# Nanobody mutations against a bacterial ribonuclease HI family protein

Target, a bacterial ribonuclease HI family protein: MHADGASRGNPGEAGGGAVISDSQGRTLKELKVYLGMASNNVAEYRAAILALEKALEMGAKRVNLFLDSELVVRQLRGEYRVREPHLKSLHQKAREVLNRFSQYSILRIPREENRRADQLANEAIDQKIKD

Starting nanobody, numbered sequentially along the chain: EVQLLESGGGLVQPGGSLRLSCAASGRTFGIYAMAWFRQAPGKERELVSEIFRGESPDYADSVKGRFTISRDNSKNTLYLQMNSLKPEDTAVYYCNALDRPRGRAVAYWGQGTLVTVSS

Predicted starting complex, target first:
């Protein structure tokens, strides 16, 4: 599954997007959510948590999570320490959800490989602003 | 569908060397990244090294200067040269490849090859 957060400022209007796919890359579910005011890193974490929680709800037991943020990937892999307090709570929540899967992997992808998740995040912001 | 087959694992003494291979076979749509991960008993799977098409290789701090990742572009084969092996390198080593069968990243994993570093 793919997840991305978008923010129009740091902090700014933020959205989360996710694409849940089967093992062949076929789309099963697309998600988008308006996140309110958030930093880029907060938006990325919240989008990842959204995707993981939905995959768990759908009965997934094994998950590959694709992210384009090197910082978030390395933090979720345990390679980087999480120093910021607000990211610590999100990191802890993401780790708790991850531990509910029988197996998981966090995989970095280039930004151009995450376009649909980015699109969904921006659509959530755009739809909220029009309201 | 891509299949990954690791080979080259085994038992080696501290200070020794091993070379791991990972052959990708089956239908591919342009594998753009390959990596080695490892998992020791009771530990989480960790990245060892990765290489994206058109980029320099990247290494975990614990293996820098001792391990070298390389890729044979003509055969979609990944190698890991492991030198100056230490007991903490003992783990199952997994090959990972990223392909785009439907324009979206899909991860493929091998079954793993065991490396034991012990006197």

All structures and binding effects here are predicted by a model, and none is an experimental result.

## 1. R104L

What does R104L in CDR3 do to the starting nanobody?

The mutant is more likely to bind, by the model, and becomes the template for further mutations. Leucine keeps arginine's packing against target His2 and Val19 but loses its hydrogen bond to Thr27. Binder Ala105 gains a backbone hydrogen bond to target His2, and binder Val106 meets target Gln24. A shorter, uncharged side chain may let the loop settle better.

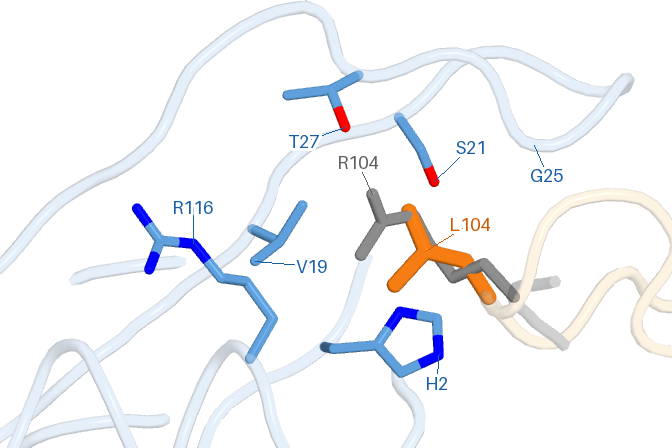
R104L near target His2, Val19 and Thr27, with the old side chain gray, the new one orange and target residues blue. Throughout, dashed lines are the polar contacts of just the one model drawn; the text follows the consensus of the predictions, so the two can differ.

## 2. A107P

How does A107P in CDR3 fare?

Binding is less likely, by the model, so alanine stays. Alanine rests on target Phe66, while proline also reaches Asn64 and Leu107. However, binder Trp109 loses its hydrogen bond to target Asn64 and its packing against Ser105, and binder Leu104 leaves target Val19. Proline's rigid ring may displace its neighbors.

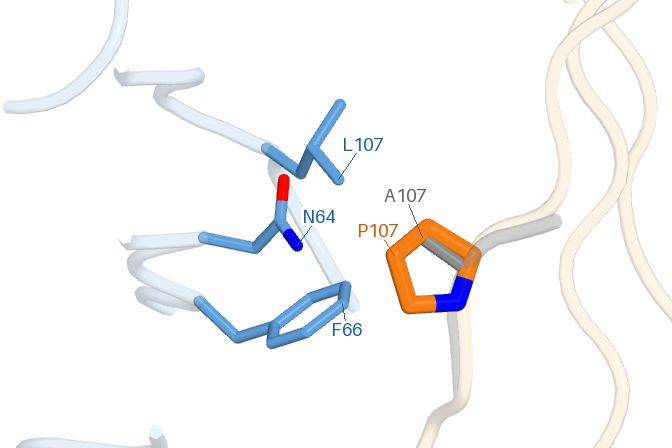
A107P beside target Asn64, Phe66 and Leu107.

## 3. Y32R

What follows from Y32R in CDR1?

The model finds binding about as likely, and the template stands. Tyrosine's packing against target Glu113 gives way to a salt bridge, but binder Arg100 loses its own bridge to that glutamate. The gain and loss may cancel.

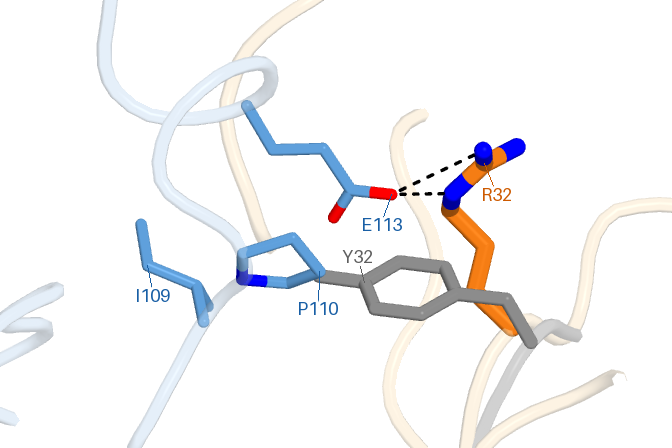
Y32R with target Ile109, Pro110 and Glu113.

## 4. Y32T

What about a smaller residue there, Y32T?

The predicted chance of binding hardly moves, so the mutation is not kept. Threonine only grazes target Glu113, which suggests that tyrosine's packing against it contributes little.

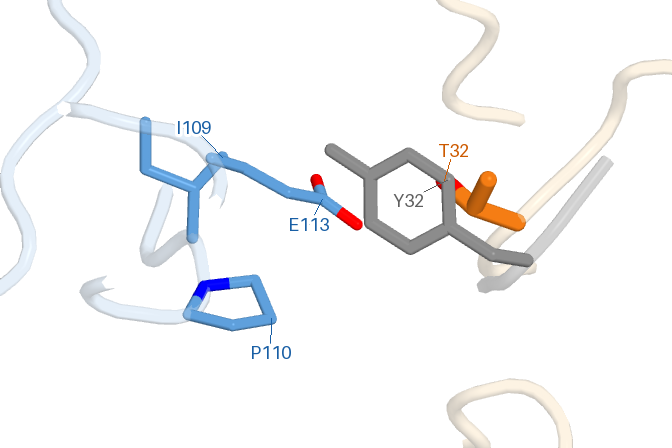
Y32T with target Ile109, Pro110 and Glu113.

## 5. F52V, R102P and L104F

How does F52V in CDR2 combine with R102P and L104F in CDR3?

By the model, this mutant is far less likely to bind, and it is dropped. In the template, Phe52 lies against target Arg108 and Pro110, Arg102 hydrogen-bonds to the target Gln24 backbone, and Leu104 covers target His2 and Val19. The mutant cannot be placed reliably, so its contacts are unknown and no single mutation can be blamed.

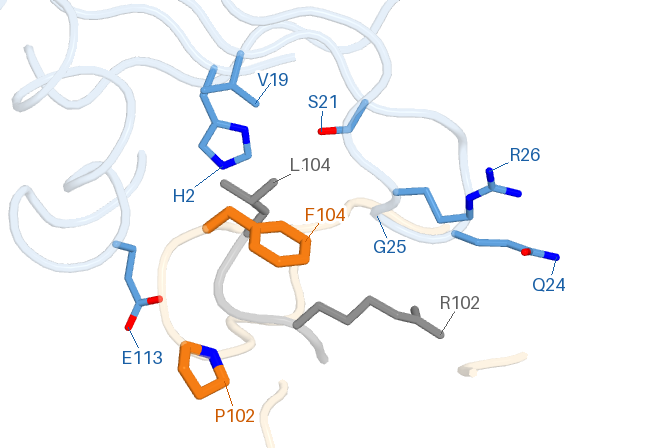
L104F and R102P near target His2, Val19, Gln24 and Arg26.

## 6. N96D

What happens with N96D at the base of CDR3?

Binding becomes far less likely in the model, so asparagine stays. It only brushes target Leu107, and the mutant has no dependable predicted placement, so contacts do not explain the drop. A charge in a sheltered spot may be costly.

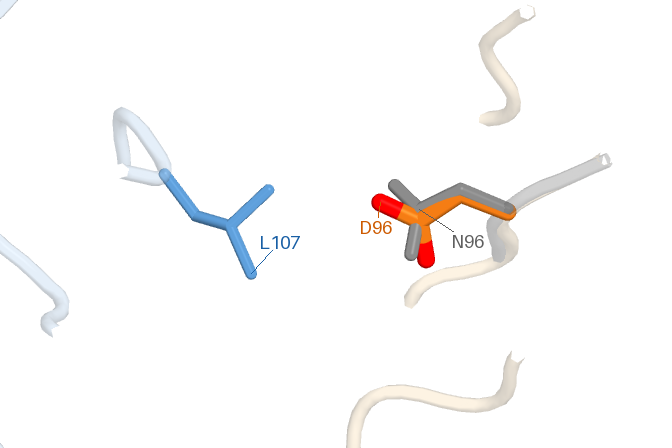
N96D near target Leu107, with the mutant laid onto the template's pose.

## 7. R102T

What is the effect of R102T in CDR3?

The model makes this mutant less likely to bind, and arginine remains. Arginine hydrogen-bonds to the target Gln24 backbone and lies along target Arg26 despite their shared charge. Threonine instead touches target Gly25 and bonds to its backbone. Arginine's reach appears to suit this target loop.

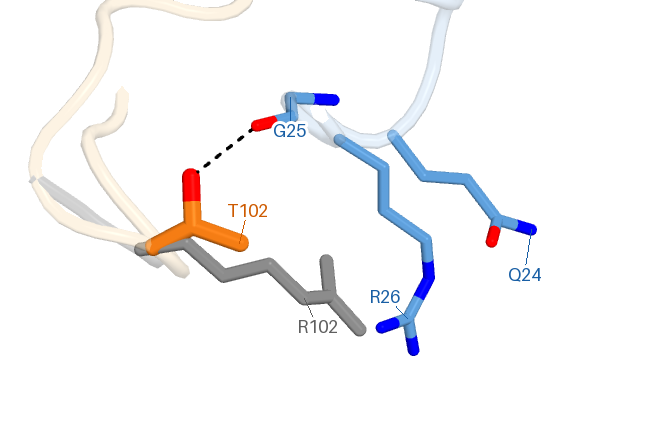
R102T beside target Gln24, Gly25 and Arg26.

## 8. Y32F

Does removing a hydroxyl from CDR1 with Y32F matter?

This mutant is more likely to bind, according to the model, and is the new template. Phenylalanine keeps the contact with target Glu113 and adds target Ile109. A wholly nonpolar ring plausibly suits that hydrophobic neighbor.

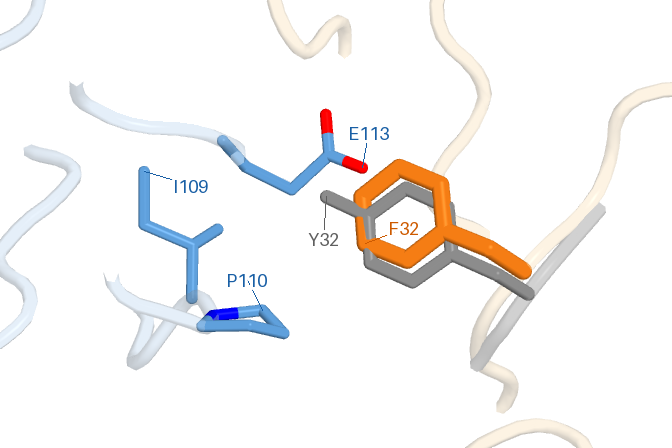
Y32F with target Ile109, Pro110 and Glu113.

## 9. V106T

How does V106T in CDR3 compare?

It is about as likely to bind, by the model, and valine stays. Both similarly sized residues merely skim target Ser23, Gln24, Gly25 and Phe66. New packing of binder Leu98 on target Phe66 and binder Ala105 on target Ile109 brings no evident benefit.

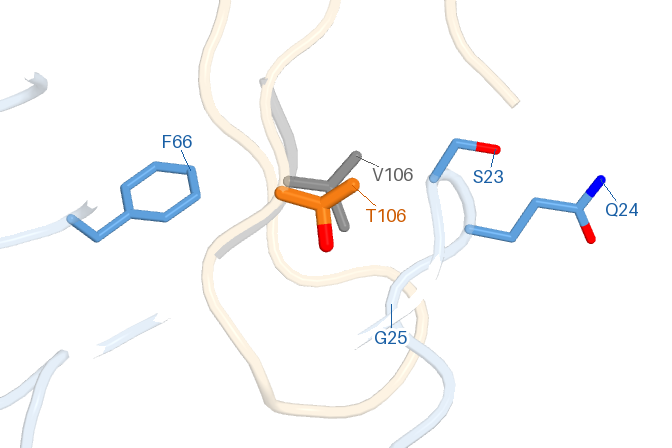
V106T near target Ser23, Gln24, Gly25 and Phe66.

## 10. F52H, D99A and P101R

What comes of F52H in CDR2 with D99A and P101R in CDR3?

Binding is far more likely, by the model, and all three mutations enter the template. His52 loses phenylalanine's contact with target Pro110 but still rests against target Arg108 and adds a hydrogen bond to it. Position 99 has no lasting target contact before or after. Arg101, like proline, only grazes target Gln24, and also brushes Gly25.

Elsewhere, binder Glu55 gains a salt bridge to target Arg108, binder Phe32 reaches target Pro110, and binder Leu98 meets target Leu107. Both the polar ring and a reshaped CDR3 could contribute, but their effects cannot be separated.

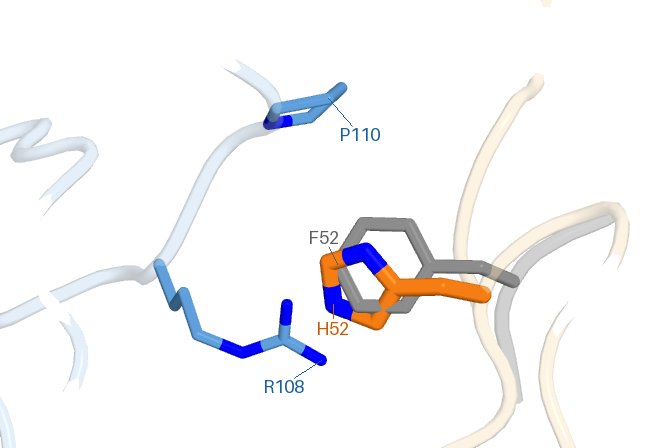
F52H beside target Arg108 and Pro110.

## 11. E55Q

What does neutralizing a CDR2 charge with E55Q do?

The modelled likelihood of binding is essentially unchanged, and glutamate is retained. Glutamine gives up the salt bridge with target Arg108 and scarcely contacts it, so that bridge seems dispensable.

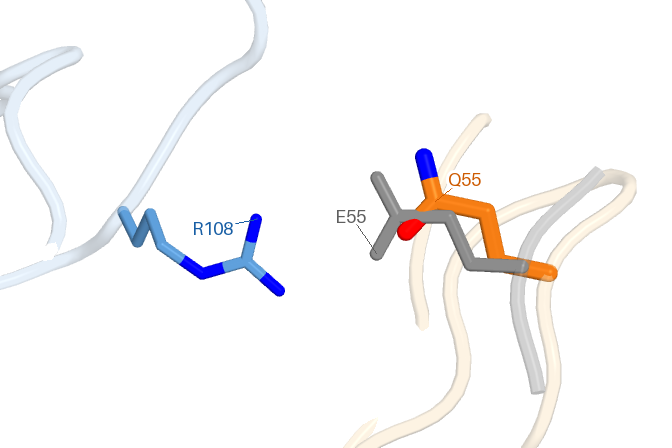
E55Q beside target Arg108.

## 12. A105L

How does A105L in CDR3 turn out?

The mutant is less likely to bind in the model and is set aside. The backbone hydrogen bond to target His2 survives, but the side chain trades target Phe66 for Ile109 and Glu113. Binder Phe32 loses those same partners, and binder Leu98 shifts from target Leu107 to Phe66. The larger residue probably crowds out Phe32.

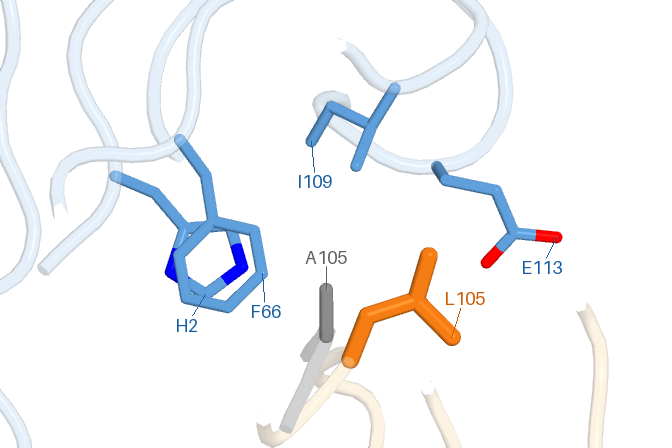
A105L among target His2, Phe66, Ile109 and Glu113.

## 13. F32I, D58K and V106Y

What results from F32I, D58K and V106Y, one in each CDR?

The model finds this mutant far less likely to bind, so the template stands. Ile32 keeps target Pro110 but loses Ile109 and Glu113. Lys58 turns a like-charge pairing with target Glu70 into a salt bridge, yet approaches the positive target Arg108. Tyr106 presses on target Gln24 and Gly25, which valine only skims, while binder Arg102 loses its hydrogen bond there. Any of these mutations could contribute.

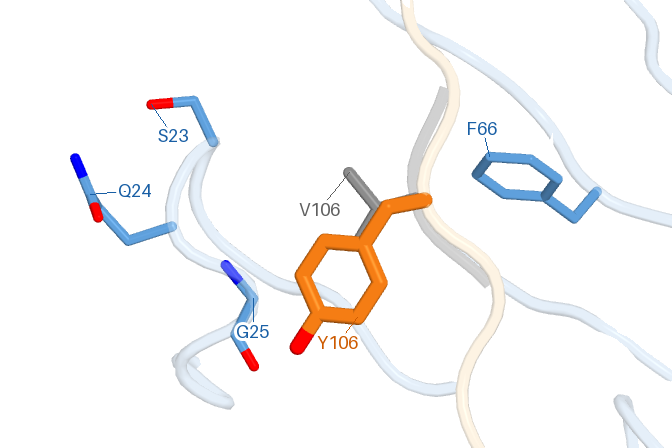
V106Y near target Ser23, Gln24, Gly25 and Phe66.

## 14. V106M

What does V106M in CDR3 do by itself?

Binding is less likely, by the model, and valine stays. Methionine turns light contact with target Gln24 and Gly25 into packing, but binder Arg102 no longer rests on target Arg26, nor binder Leu98 on target Leu107. Extra bulk here may disturb the rest of the loop.

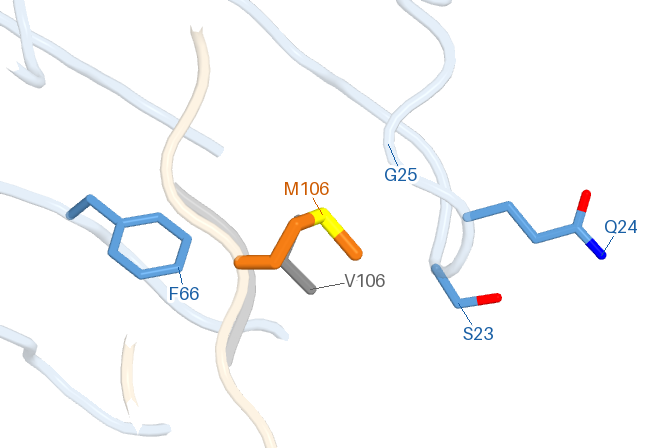
V106M near target Ser23, Gln24, Gly25 and Phe66.

## 15. L104N

How does a polar replacement in CDR3, L104N, fare?

By the model, it is about as likely to bind, so leucine remains. Asparagine exchanges packing on target His2 and Val19 for Ser21 and Gly25, and hydrogen-bonds to target Thr27 and the Gly25 backbone. These contacts seem to compensate for the lost packing.

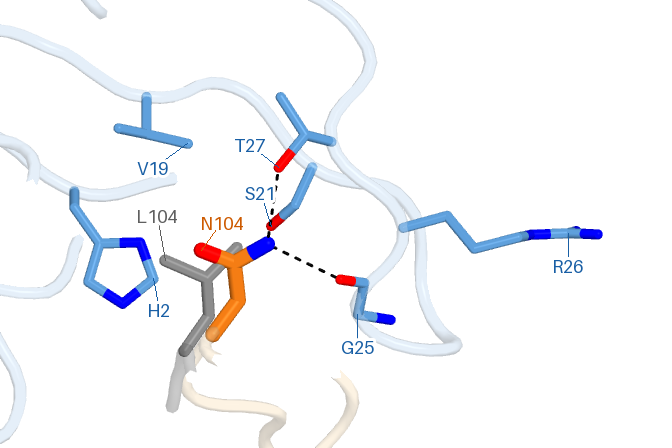
L104N among target His2, Val19, Ser21, Gly25 and Thr27.

## 16. E50R, L98V and G103S

What happens when E50R in CDR2 joins L98V and G103S in CDR3?

This mutant is less likely to bind, the model predicts, and is not kept. Arg50 swaps glutamate's salt bridge with target Arg108 for one with target Glu70, but sits near the target's positive Arg74, Arg77 and Arg108. Val98 loses leucine's packing on target Leu107, and Ser103, like glycine, only grazes target Glu113. Binder His52 and Arg100 also lose packing on target Arg108 and Glu113, respectively. Repulsion is a plausible cause, though no mutation is isolated.

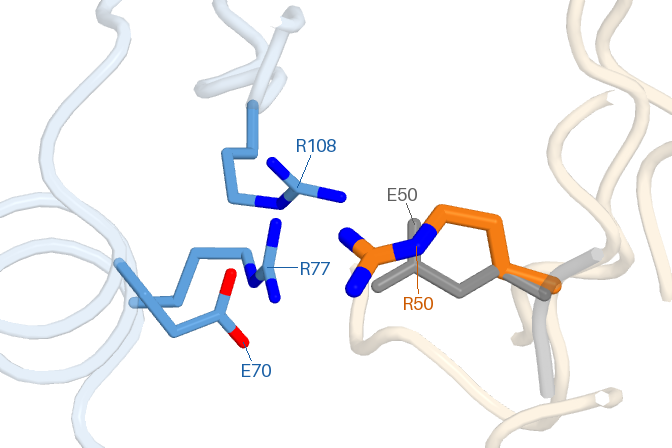
E50R near target Glu70, Arg77 and Arg108.

## What this target wants from a binder

The best design carries Y32F, F52H, D99A, P101R and R104L. By the model, it is far more likely to bind than the starting nanobody.

Its sequence: EVQLLESGGGLVQPGGSLRLSCAASGRTFGIFAMAWFRQAPGKERELVSEIHRGESPDYADSVKGRFTISRDNSKNTLYLQMNSLKPEDTAVYYCNALARRRGLAVAYWGQGTLVTVSS

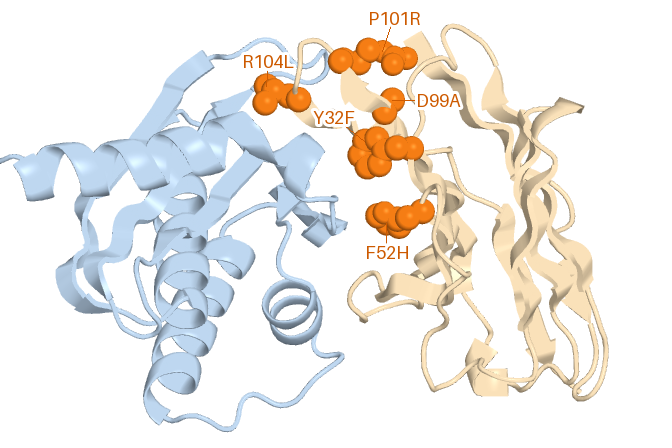
The final complex, with the target pale blue, the binder pale orange and side chains that differ from the start as orange spheres.

The predictions favor nonpolar packing across the target's strands: binder Ala105 and Ala107 on target Phe66, and binder Phe37, Leu98 and Trp109 on target Leu107. At binder position 104, a medium-sized neutral residue suits, either leucine or asparagine.

Around that core, they favor binder Phe32 against target Ile109, Pro110 and Glu113, and a long binder Arg102 reaching the target Gln24 backbone. The best design also pairs binder Arg100 with target Glu113, and meets target Arg108 with an acidic Glu50 and a hydrogen-bonding His52, though neither of those two positions is tested alone.

In the binder, the predictions disfavor aspartate at 96, threonine at 102, extra bulk at 105 or 106, and proline at 107. Positive charge at 50 or 58 is suspect, but only on the evidence of combined mutants.